# A minibinder for an unannotated Lentimonas protein

The target is an unannotated protein from unclassified Lentimonas, possibly a single domain of it.

Target sequence: MILEPGETIFVASRRNFESDQRRHFVGTVERCTETTVRAIGYVFMMNLNKRFEKKPEKRTQIFSLIDSRIIINVLPSGASLDHIEYISQANRLYLCDGQDFIYDINEFRTG

Starting binder: SNEEEEDWARDNAETIANTVLKLAKAKGLDLEKITFKTVKSLIKAHFGDAFEKELEKYLPYIYKKAKKIYRKKQAAAQ

Predicted starting complex, target first:
């Protein structure tokens, strides 16, 4: 996989253990190599009602592309990162930016 | 806040610890006896700039997480 700075990515990872909290990350690639990524964006954490809640603080995520527990989707261009939210519509989970960007993430609704 | 920074460190430490274990296994290292120095070396070699800017202060969390993941996987295999 080849990532470019400026691309927006959705990241989901499998938990190692049931006690680990489920989380997603949506961010923009700041720097990358063939195998490593530094991205800045927002974390979504699963709450007690089994829904992902957006953490309000912008965060950095650093990871390696050799990590077999992560799945990275490169999102279409045009998303407004600062307005990224999750919406549920017709019992499916979508990533949206409050305007015309929408991306189906339902396969990751449980993590 | 301190809670948010700790959450960031713990969550990022897991994905990086998984990478460390994979790298160590690929090099034929004894995962039971992986050391802090080895973890630091593997991270520096693989992450380069990210190591210098972001990961160094989280090395203790990454090291502890890697050992915990390995131990729990070994216990589950019995």
């Amino acid at each position: 996989m080849i990532l470019e700075p400026g691309e927006t990515i959705f990241v989901a990872s499998r938990r190692n253990f049931e006690s680990d909290q489920r989380r997603h990350f949506v961010g923009t690639v700041e720097r990358c190599t063939e195998t490593t990524v530094r991205a800045i964006g927002y974390v979504f954490m699963m709450n007690l009602n089994k829904r992902f809640e957006k953490k309000p603080e912008k965060r950095t995520q650093i990871f390696s592309l050799i990590d077999s527990r992560i799945i990275i989707n490169v999102l279409p261009s045009g998303a407004s990162l600062d307005h990224i939210e999750y919406i549920s519509q017709a019992n499916r989970l979508y990533l949206c930016d409050g305007q015309d960007f929408i991306y189906d993430i339902n396969e990751f609704r449980t993590g | 806040s301190n809670e948010e920074e700790e959450d960031w460190a713990r969550d990022n430490a897991e994905t990086i610890a998984n990478t460390v274990l994979k790298l160590a296994k690929a090099k034929g290292l004894d995962l039971e006896k992986i050391t802090f120095k080895t973890v630091k070396s593997l991270i520096k070699a693989h992450f380069g700039d990210a190591f210098e800017k972001e990961l160094e202060k989280y090395l203790p969390y990454i090291y502890k997480k890697a050992k915990k993941i390995y131990r729990k996987k070994q216990a589950a295999a019995q």

All structures and outcomes here come from comparing computational predictions, and none has been measured.

## Around target Arg23, Arg31 and Arg38

The first candidate, D11N, is computed to be unfavorable relative to the starting design. Asp11, in the binder's first helix, forms a salt bridge with target Arg23. Asparagine is similar in size but uncharged, so the charge probably matters, although the new complex is too uncertain to interpret. The starting design remains the current lead.

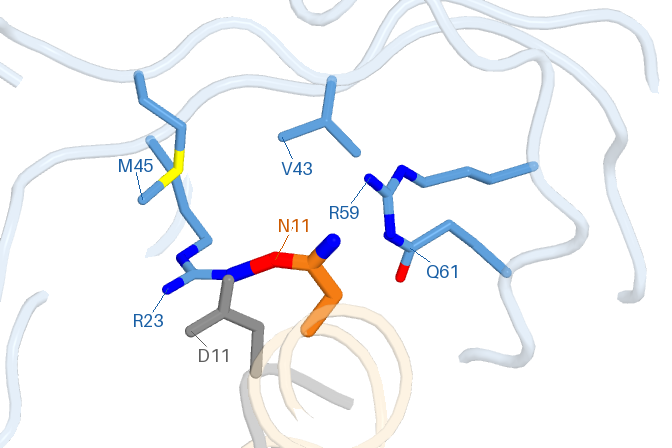
D11N near target Arg23, Arg59 and Gln61, with the old side chain gray, the new one orange and target residues blue. Only one of the repeated predictions is pictured each time, with dashes for its possible hydrogen bonds; the description keeps to bonds found in a majority of the models.

L55E, in the third helix, is computed to be strongly favorable and becomes the current lead. Binder Leu55 only grazes target Ile62, whereas Glu55 forms a salt bridge with target Arg38, which binder Glu54 gives up. The backbones of binder Asp49 and Ala50 gain hydrogen bonds to target Arg31 and Arg38, respectively. A better-placed acid may help seat this loop.

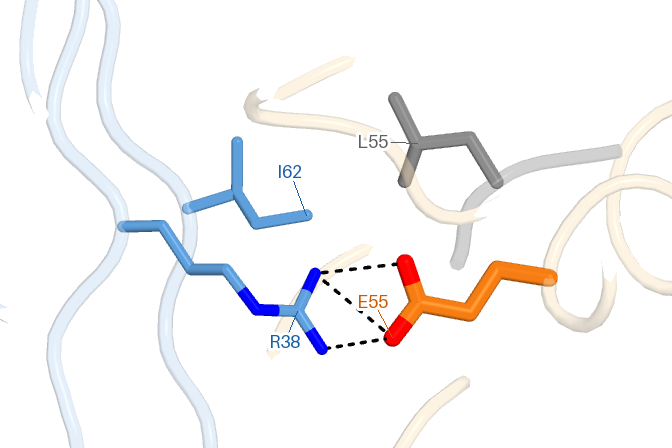
L55E with target Arg38 and Ile62, the old binder overlaid on the new pose.

For E52I, the computed effect is strongly unfavorable. Glu52, in the binder's loop, pairs with target Arg31 and lies against Arg38, while isoleucine finds no lasting partner. Binder Glu54 picks up Arg31, but the backbone hydrogen bonds from positions 49 and 50 disappear, suggesting that Glu52 helps anchor the loop.

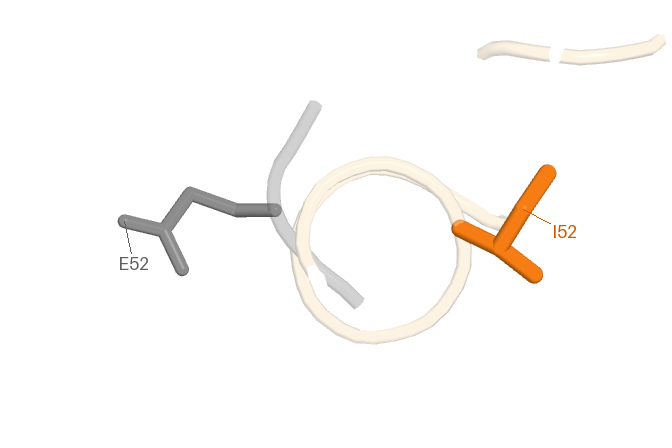
E52I, with the old binder overlaid on the new pose and no target residue near enough to draw.

D49K+A50G is computed to be unfavorable. Both loop positions keep their backbone hydrogen bonds to target Arg31 and Arg38, so lost contacts do not explain it. A positive charge near arginines or the flexibility of glycine could be responsible, but the two cannot be separated.

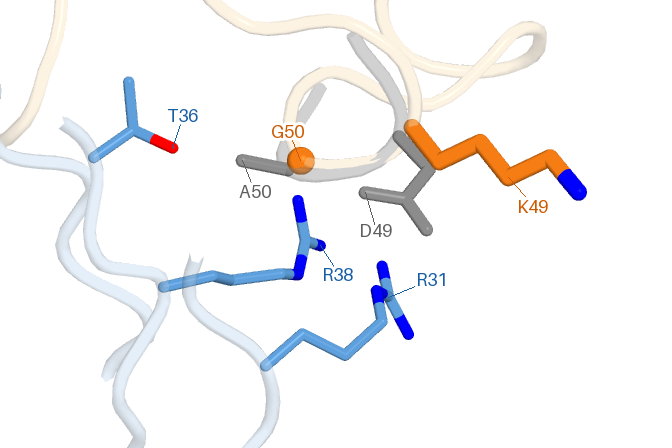
D49K+A50G beside target Arg31, Thr36 and Arg38.

## The strand surface and the loop at target Asn16

The computed outcome of F47T is strongly unfavorable. Phe47, in the binder's second helix, spans target Thr36, Ile62 and Ser64, while threonine reaches only Thr36. Binder His46 gains backbone hydrogen bonds to target Thr35 and Thr36, which apparently cannot make up for the ring's coverage.

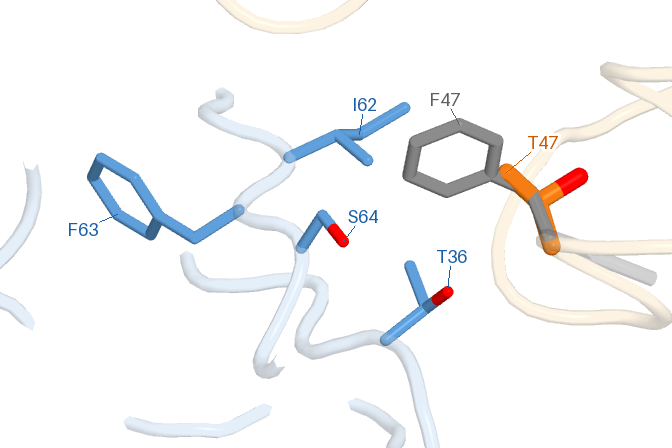
F47T against target Thr36, Ile62, Phe63 and Ser64.

I69V is computed to be neutral, and the current lead keeps Ile69. Either side chain, from the binder's third helix, only brushes target Asn16 and Phe17, so one fewer carbon seems to matter little.

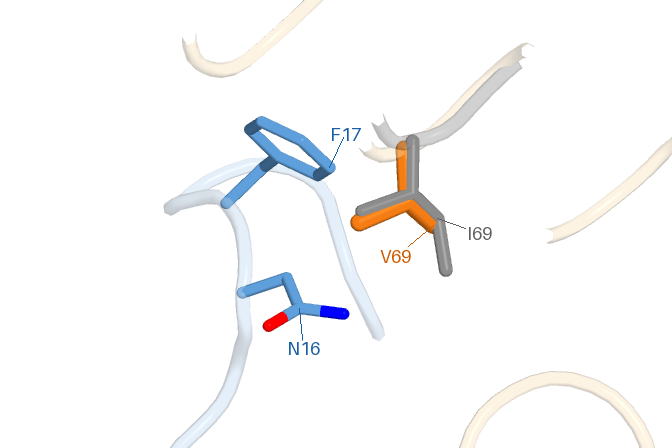
I69V near target Asn16 and Phe17.

Next comes N12E, computed to be unfavorable. Binder Asn12 hydrogen-bonds to the backbone of target Thr60 and Ile62. Glutamate instead lies against target Gln61 and pairs with Arg23, while binder Asp11 loses its own bridge to that arginine. The acids may compete, and a carboxylate cannot donate hydrogen bonds as the amide can.

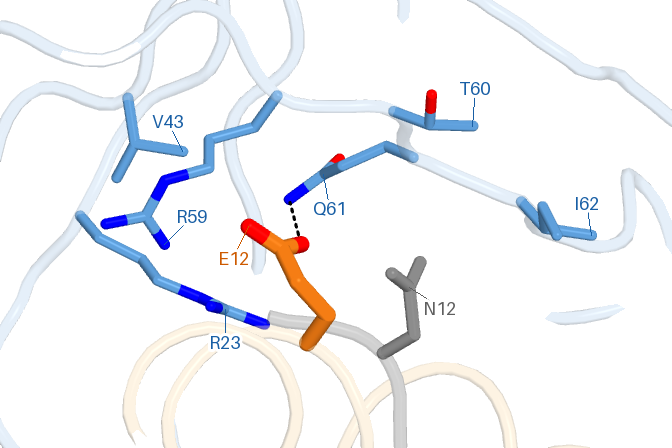
N12E among target Arg23, Thr60, Gln61 and Ile62.

With I69K, the computed effect is unfavorable. Lysine skims target Asn16 and Phe17 just as isoleucine does, so the contacts offer little explanation. Given the tolerance for valine, this binder position may prefer a nonpolar side chain.

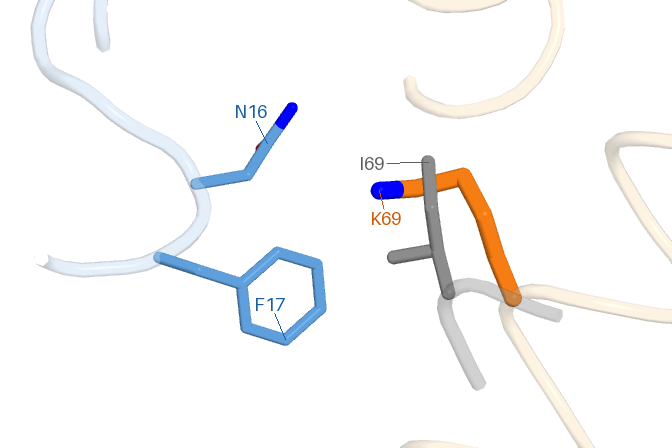
I69K near target Asn16 and Phe17.

F47Y+E55D is computed to be strongly unfavorable. Binder Tyr47 still covers target Thr36, Ile62 and Ser64, and binder Asp55 still pairs with target Arg38. The added hydroxyl may be hard to accommodate, or the shorter acid may strain the salt bridge, but neither substitution is tested alone.

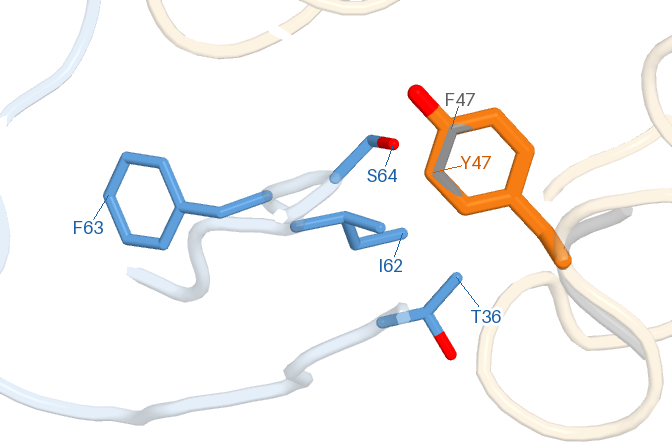
The F47Y substitution of this pair, with target Thr36, Ile62, Phe63 and Ser64.

In the first helix, N18R is computed to be unfavorable. Arginine preserves the hydrogen bond that binder Asn18 makes to target Asn16, but also presses against target Arg69. Repulsion between the positive charges is a plausible cause.

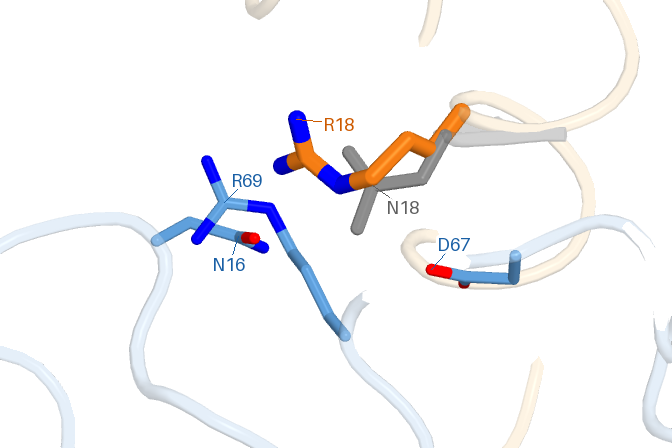
N18R with target Asn16, Asp67 and Arg69.

## The binder's loops and first helix

The computed effect of A50V is favorable, and this candidate becomes the current lead. Binder Ala50 offers only a backbone hydrogen bond to target Arg38. Valine keeps it and nestles against target Arg31, Thr36 and Arg38, probably filling space that alanine leaves empty. Nearby, binder Asp49 now touches target Thr33, and the backbone of binder Phe51 bonds to target Arg31.

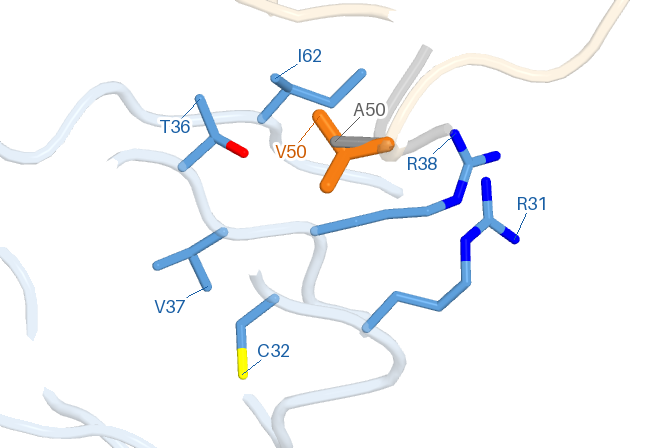
A50V among target Arg31, Thr36, Val37 and Arg38.

D7Q+I34L is computed to be favorable, and both substitutions pass into the current lead. Binder Gln7 stays against target Arg59 but lacks the salt bridge that Asp7 makes there. Loop position 34 has no consistent target contact with either side chain, while binder Val50 gains contact with target Val37. These changes do not clearly explain the gain, and neither substitution can take the credit alone.

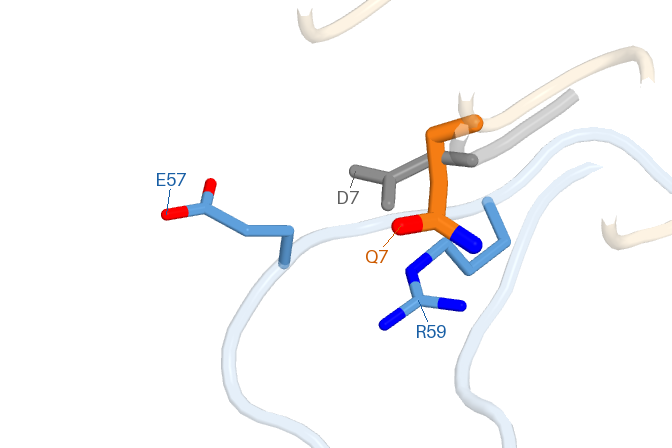
The D7Q substitution of this pair, with target Glu57 and Arg59.

## Around target Ile62 and Ile66

Applied to the current lead, F47T is computed to be unfavorable. Threonine again keeps only target Thr36, giving up Ile62 and Ser64. Binder Trp8, Thr15 and Thr19 also lose touch with target Ile62, Phe63 and Ile66, respectively, so the ring may help position the first helix.

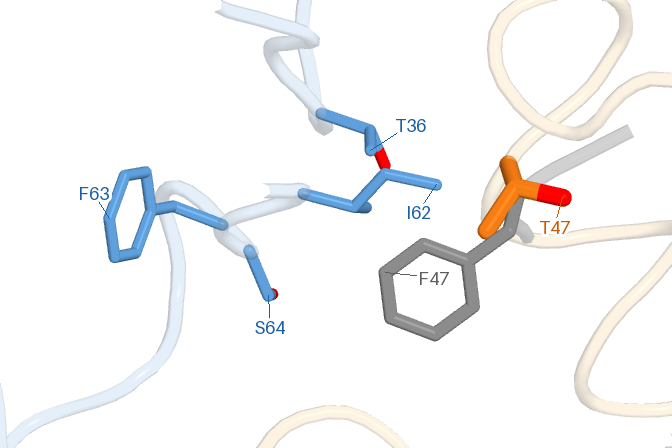
F47T in the updated binder, with target Thr36, Ile62, Phe63 and Ser64.

F47M has a strongly unfavorable computed effect. Methionine reaches target Thr36 and Ile62 but misses Ser64, and binder His46, Asp49 and Val50 each lose some contact. Since it covers more than threonine yet costs more, the flat, rigid shape of phenylalanine may matter beyond simple coverage.

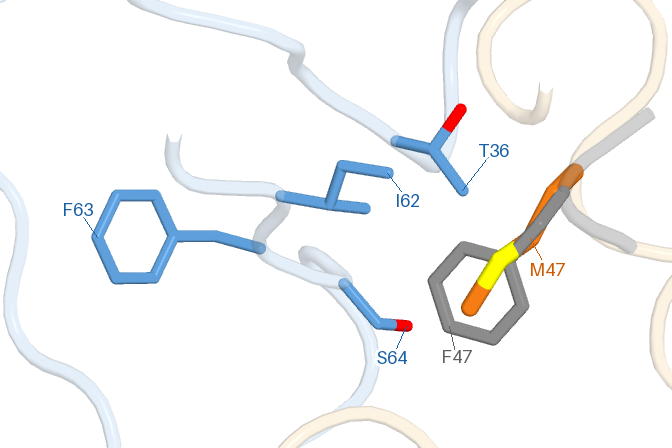
F47M against target Thr36, Ile62, Phe63 and Ser64.

T19F is computed to make essentially no difference, so Thr19 stays. In the binder's first helix, phenylalanine retains threonine's contacts with target Ser64 and Ile66 and extends to Asp67. However, binder Leu23 loses Ile66, and binder Lys22 shifts its hydrogen bond from the Ile66 backbone to target Ser68. Gains and losses appear to cancel.

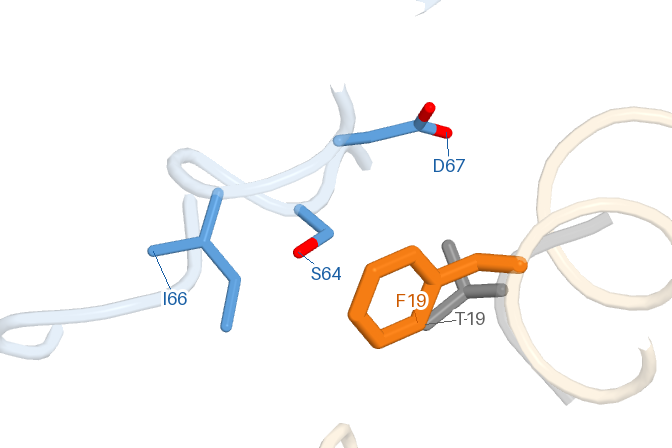
T19F with target Ser64, Ile66 and Asp67.

One helical turn along, L23R is computed to be unfavorable. The binder's new arginine rests against target Ile66 as leucine does, but binder Thr19 loses that contact, and binder Asp49 and Phe51 lose contacts with target Thr33 and Arg31. A long, charged side chain may fit this nonpolar spot poorly.

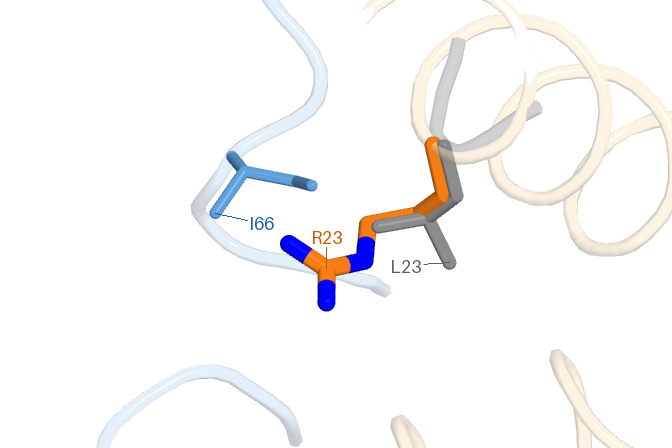
L23R beside target Ile66.

For L23F, the computed outcome is unfavorable. Phenylalanine also meets target Ile66, and binder Thr19 again loses it. As both a charged and a nonpolar replacement do this, size or shape seems a likelier cause than charge alone.

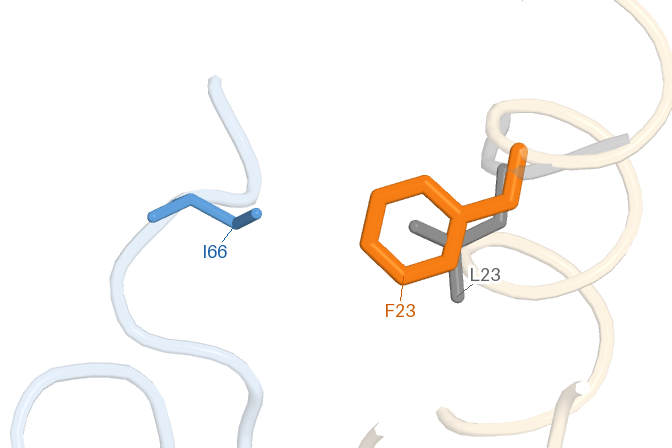
L23F beside target Ile66.

## What the target wants from a binder

The best design overall carries D7Q+I34L+A50V+L55E. It is computed to be strongly favorable relative to the start, with a confidently predicted interface.

Final binder: SNEEEEQWARDNAETIANTVLKLAKAKGLDLEKLTFKTVKSLIKAHFGDVFEKEEEKYLPYIYKKAKKIYRKKQAAAQ

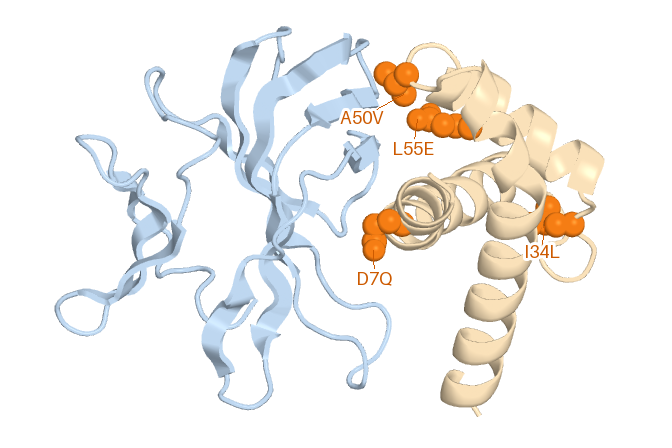
The whole final complex, with the target pale blue, the binder pale orange and side chains that differ from the start as orange spheres.

The predictions favor well-placed acids facing the target's arginines: binder Asp11 for Arg23 and Arg59, Glu52 for Arg31, and Glu55 for Arg38. Not every acid is needed, since the best design does without Asp7. Binder position 12 is better as asparagine, whose amide bonds to the backbone of the target strand.

For packing, the predictions favor phenylalanine at binder position 47 across target Thr36, Ile62 and Ser64, valine at 50 against target Arg31, Thr36 and Arg38, and leucine at 23 beside target Ile66. There is more latitude at binder position 19, which accepts phenylalanine, and at 69, which accepts valine.

They argue against removing the charge at binder positions 11 or 52, adding an acid at 12, replacing Phe47 with threonine or methionine, putting larger side chains at 23, and introducing positive charge at 18 or 69.